The target was a prolyl 4-hydroxylase alpha subunit Fe(2+) 2OG dioxygenase domain-containing protein from a viral metagenome.

Target sequence: MDSINIYDNFLSNEDLQKCNQYISSGNWFYGHTSASSTGFNTPFWTTDLMKNEFFTDYLKKKIEKKLNKQFKLKRVYANGQTYGQDGSFHQDDTKTNTTTFCIYTTQLPVDNDDLNGYLYIKIPNNAKYIACIEPLYNRGVSFPSYYYHKGGAFNRYVQNMRICIAFKLEEILSTNSTISTTRLLL

Starting minibinder sequence: MLNEVEEVILELLEEFGDRFFAMVVVRADGRIEVYIVATRRNARRARRRLRERFPDVRVKLIYFPERR

All structures and effects on binding described here were predicted by computer, and none was measured.

## Trial 1: R27→E + A28→L

Binder R27, ending the first strand, formed a salt bridge with target E134 and hydrogen bonds to D113, Y118 and R139. Beside it, loop residue A28 touched target E134 and L136. The double mutant was expected to be a much weaker binder than the starting design, which remained the incumbent. No reliable complex emerged. A glutamate facing the target's acidic residues may have been repelled, although the mutations were not separated here.

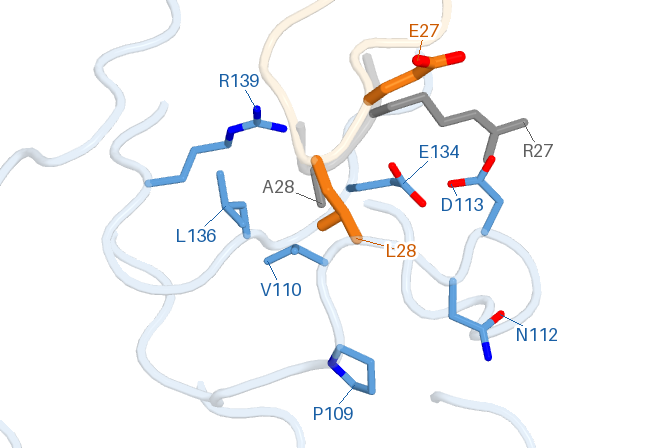
R27→E + A28→L near target D113, E134 and L136, with old side chains in gray, new ones in orange and target residues in blue. Dashes in these pictures mark polar contacts in a single prediction; only those that persist from model to model count as bonds in the text.

## Trial 2: E6→Y

E6, in the binder's first helix, lay against target Y129. Tyrosine here was expected to make a far weaker binder and was dropped. The variant could not be placed with confidence, perhaps because a rigid ring fitted poorly where a flexible carboxylate had been.

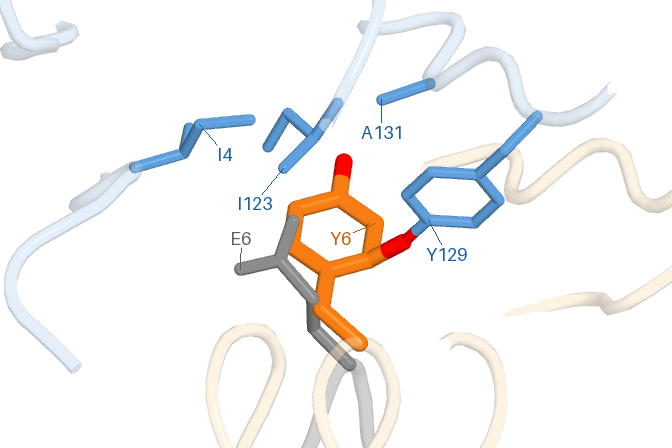
E6→Y with target I4, I123 and Y129.

## Trial 3: A28→L

Binder A28 offered only a methyl group to target E134 and L136, while its backbone hydrogen-bonded to E134. With leucine alone, the design was expected to be a stronger binder and became the incumbent. L28 kept these contacts and reached target L108, probably burying more hydrophobic surface. The result also implicated R27→E in the outcome of trial 1.

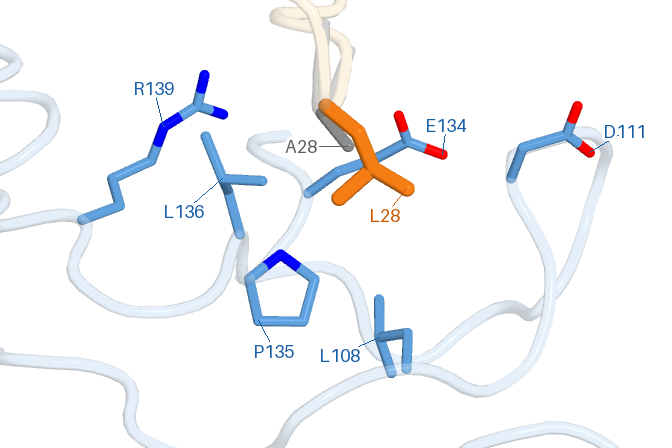
A28→L with target L108, E134 and L136.

## Trial 4: E6→L

In the incumbent, binder E6 both touched target Y129 and hydrogen-bonded to it. The leucine variant was expected to be a weaker binder and was set aside. L6 still met the ring but could not form the hydrogen bond, and binder M23 and V24 lost contacts with target I130 and Y129, respectively. Together with trial 2, this suggested that the carboxylate suited the site better than a bulky, uncharged group.

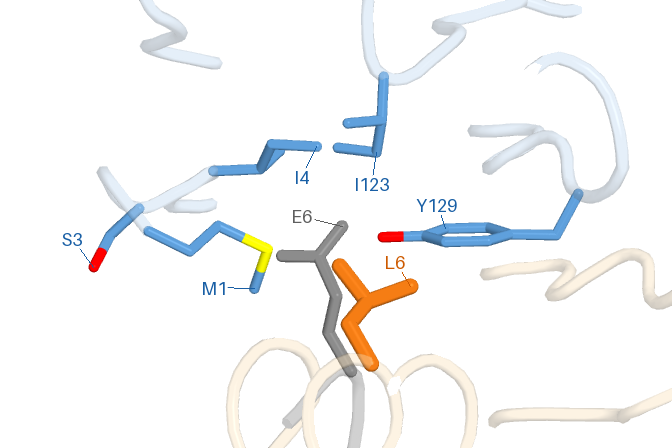
E6→L with target S3, I4 and Y129.

## Trial 5: V24→A + V26→F

Both valines belonged to the binder's first strand, whose backbone paired with the target between K128 and E134. Their side chains touched target Y129 and I133, respectively. A much weaker binder was expected, and neither mutation was kept. The backbone pairing survived, A24 still touched Y129, and F26 reached target I6, so the contacts did not explain the decline. The loss of two β-branched residues, which favor strands, may have contributed.

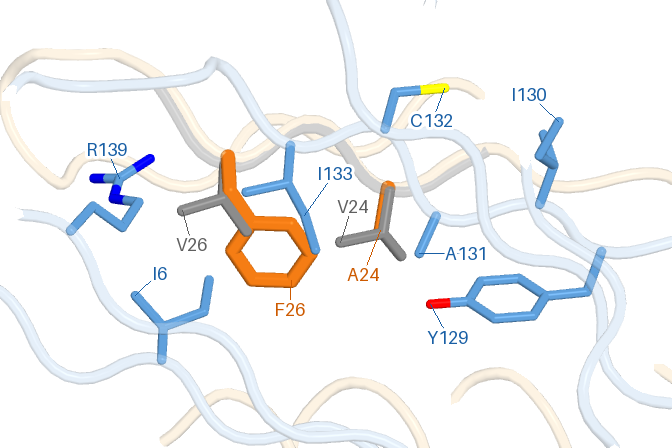
V24→A + V26→F with target I6, Y129, C132 and I133.

## Trial 6: F20→L + V24→M

On the same binder strand, F20 only grazed target K128, whereas V24 rested on Y129 and paired with the backbone of I130 and C132. This combination was expected to be a far weaker binder than the incumbent. Its binding mode was unresolved. Methionine may have been too long and flexible for the valine's place, but an effect of F20→L could not be excluded.

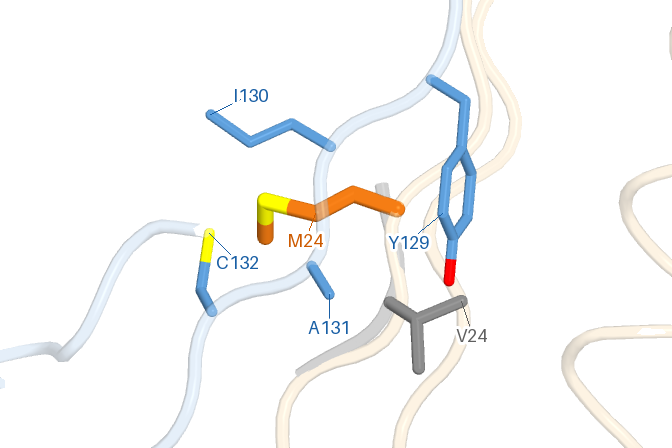
V24→M, superimposed on the incumbent's pose, with target Y129, I130 and C132.

## Trial 7: F21→Q + L28→F

Binder strand residue F21 lay against target K128, and loop residue L28 against L108, E134 and L136. The variant was expected to be a weaker binder, so the incumbent stood. Q21 still touched K128, and F28 added target L115 and P135. Wider contact thus brought no net benefit. Either the lost ring at 21 or the added bulk at 28 could have been responsible.

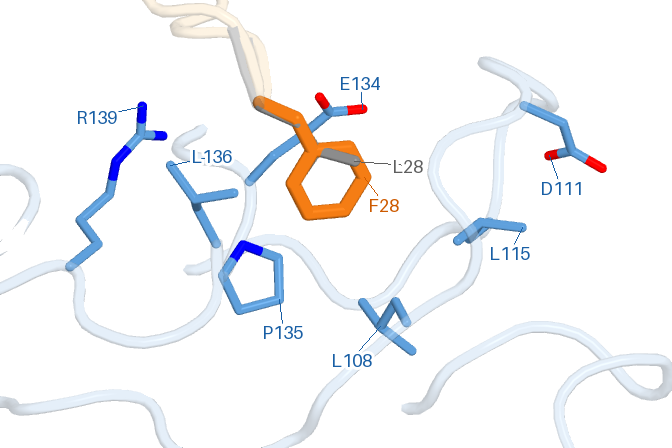
L28→F with target L108, L115, P135 and L136.

## Trial 8: L13→F + V26→E

L13, in the binder's first helix, touched target K128, while V26 sat on I133 within the paired strands. The expectation was of a much weaker binder, and the pair was discarded. No dependable arrangement was found. Placing a charge against hydrophobic I133 was a plausible cost, though the larger F13 may also have interfered.

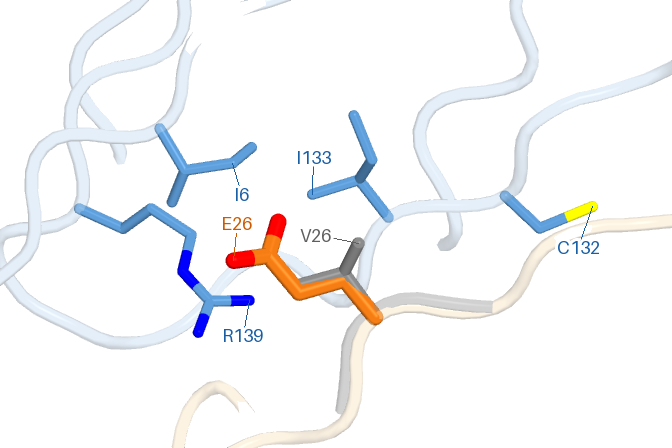
V26→E, overlaid on the incumbent's pose, with target I6, C132 and I133.

## Trial 9: A22→K

Binder A22 engaged the target through backbone hydrogen bonds to K128 and I130. This single mutation was expected to yield a far weaker binder and was not retained. The model settled on no convincing complex. A long side chain probably lacked room where the strands met, and its charge near target K128 may have added to the penalty.

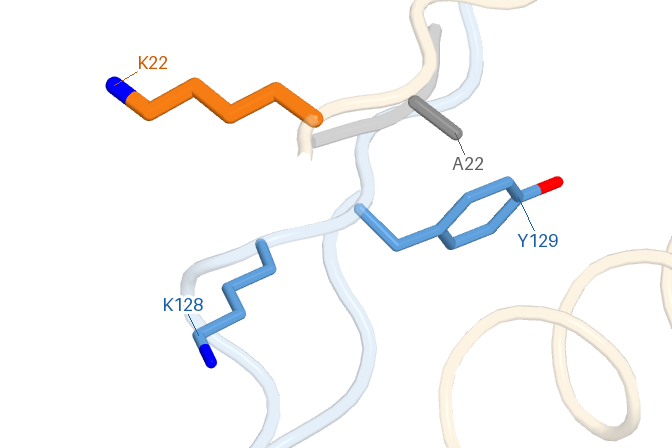
A22→K, placed on the incumbent's pose, with target K128 and Y129.

## Trial 10: L2→Q + A22→L

L2, at the start of the binder's first helix, covered target I4 and I6, and A22 paired with the target backbone. The resulting design was expected to be a much weaker binder and went no further. L22 kept the pairing, but Q2 lost I4 and binder E6 left target Y129. Crowding at 22 may have shifted the helix, or glutamine may have suited the isoleucines poorly.

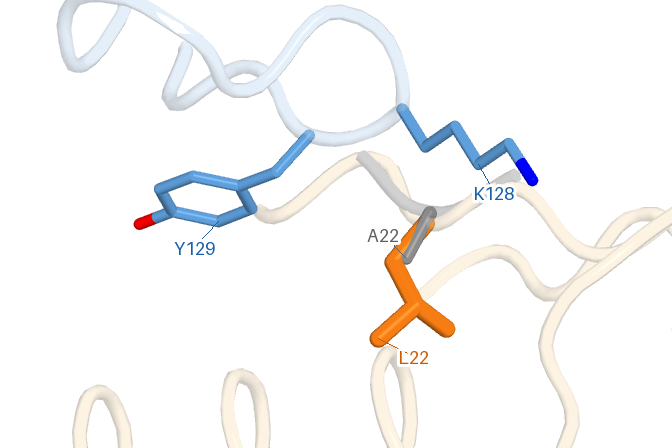
A22→L with target K128 and Y129.

## Trial 11: V25→L + R27→M

On the binder's first strand, V25 brushed target Y118 and C132, while R27 hydrogen-bonded to Y118 and made the salt bridge with E134. Changing both was expected to give a far weaker binder, leaving the incumbent in place. The complex was too uncertain to interpret. Methionine could supply neither of those polar interactions, a likely cost consistent with trial 1, although V25→L was not tested alone.

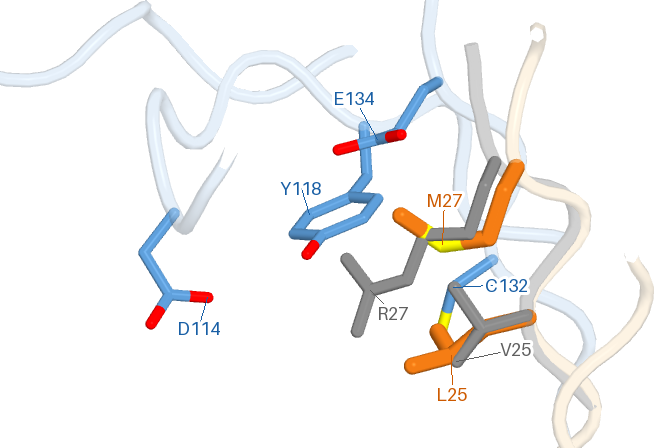
V25→L + R27→M, mapped onto the incumbent's pose, with target Y118, C132 and E134.

## Trial 12: A22→W + L28→H

Binder A22 lay in the strand pairing with target K128 and I130, and L28 met target L108, E134 and L136. This variant was expected to be a much weaker binder and was rejected. It had no well-defined position on the target. Tryptophan plausibly overfilled position 22, and histidine removed an aliphatic side chain that had helped in trial 3.

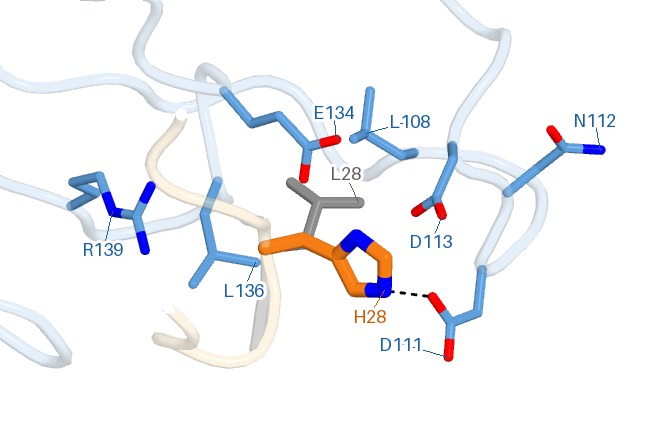
L28→H with target L108, E134 and L136.

## Trial 13: L28→K

Binder L28 touched two target leucines, L108 and L136, close to acidic E134. With lysine, a far weaker binder was expected, and leucine stayed. K28 formed salt bridges with target D113 and E134, hydrogen-bonded to the N112 backbone and exchanged L108 for V110. Charge pairs must offset the cost of shedding water, and these apparently did not compensate for the lost hydrophobic contact.

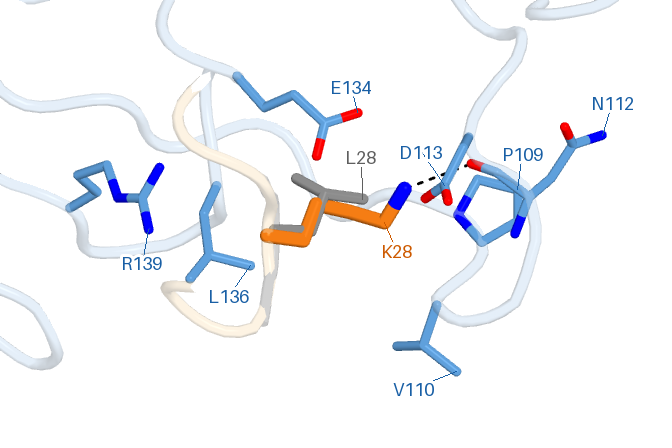
L28→K with target V110, N112, D113 and E134.

## Trial 14: L2→R + A22→F

Binder L2 rested on target I4 and I6, while A22 contributed its backbone to the strand pairing. Here the design was expected to be a much weaker binder, and the incumbent was unchanged. R2 and F22 preserved those contacts, but hydrogen bonds from binder N3 to target N5 and from binder G17 to target K128 disappeared. Bulk at 22 or charge beside the isoleucines could have disturbed the fit.

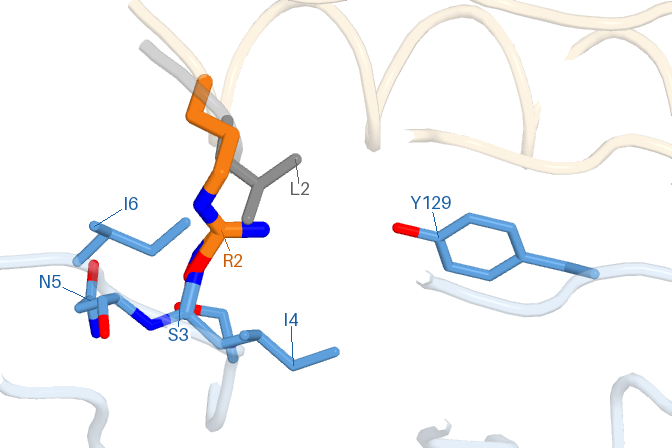
L2→R with target I4 and I6.

## Trial 15: L2→F + L13→I

Both leucines lay in the binder's first helix, L2 against target I4 and I6 and L13 against K128. The double mutant was expected to be a stronger binder and took over as the incumbent. F2 retained both isoleucines, I13 added target Y129, and binder L10 also came to touch Y129. Closer hydrophobic packing along the helix was a likely explanation, though neither mutation could be credited alone.

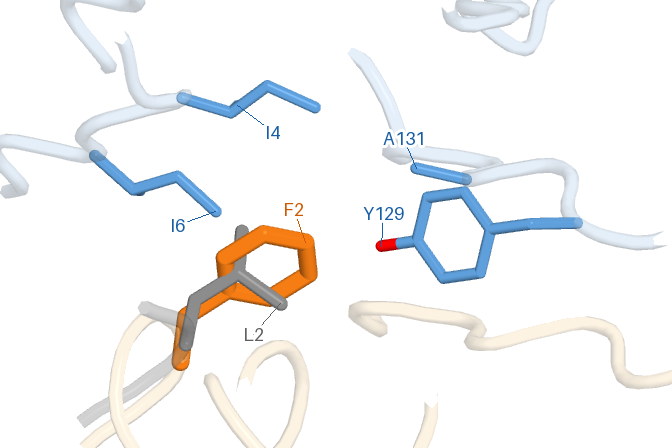
L2→F with target I4, I6 and Y129.

## Trial 16: N3→P + E7→R

In the same binder helix, N3 hydrogen-bonded to target N5, and E7 had no persistent target contact. A stronger binder was expected, and both mutations were carried forward. P3 only skimmed target S3, I4 and N5, and R7 still made no steady contact, but binder E6 now touched target I4 and hydrogen-bonded to its backbone. Proline may have steadied the helix's first turn, although the contacts did not establish which mutation mattered.

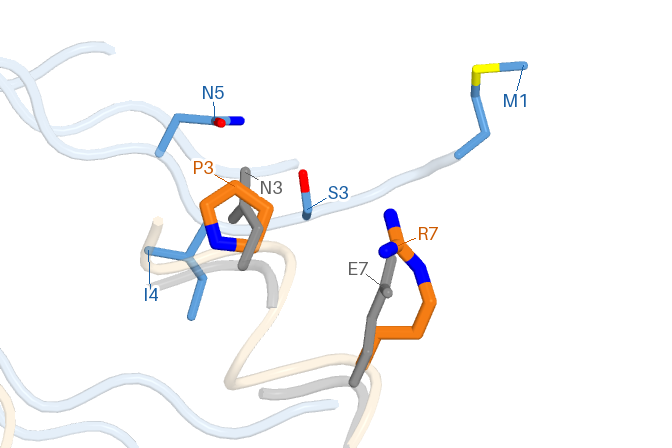
N3→P + E7→R with target S3, I4 and N5.

## What the predictions favored

The best design overall combined L2→F + N3→P + E7→R + L13→I + A28→L. It had a confidently modelled interface and was expected to be a far stronger binder than the starting design.

Final sequence: MFPEVERVILELIEEFGDRFFAMVVVRLDGRIEVYIVATRRNARRARRRLRERFPDVRVKLIYFPERR

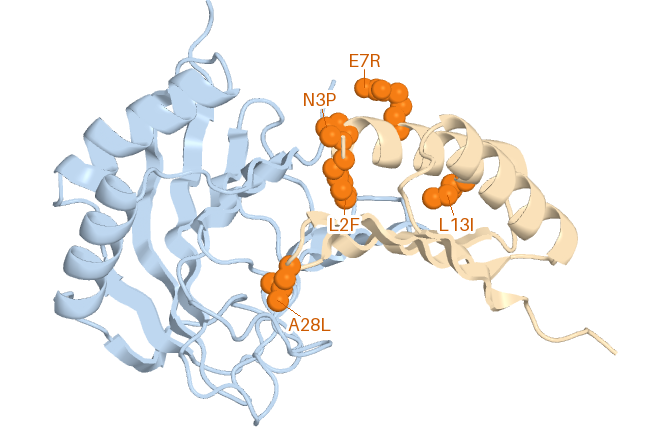
The final complex, with the target in pale blue, the binder in pale orange and the side chains that differ from the start as orange spheres.

The predictions favored a binder strand paired with the backbone of target K128, I130, C132 and E134 through positions 22, 24 and 26, with alanine at 22 and valines at 24 and 26. At its end, they favored arginine at 27 for target Y118 and E134, and leucine at 28 against L136. The helix was best served by hydrophobic residues, F2 on target I4 and I6 and I9, L10 and I13 around Y129, together with a hydrogen-bonding glutamate at 6. Binder D18 supplied a salt bridge to target K128.

Single mutations argued against tyrosine or leucine at 6 and lysine at 22 or 28. Evidence drawn mainly from paired mutations also disfavored any enlargement at 22, replacement of V24, V26 or R27, and polar or charged residues at 2.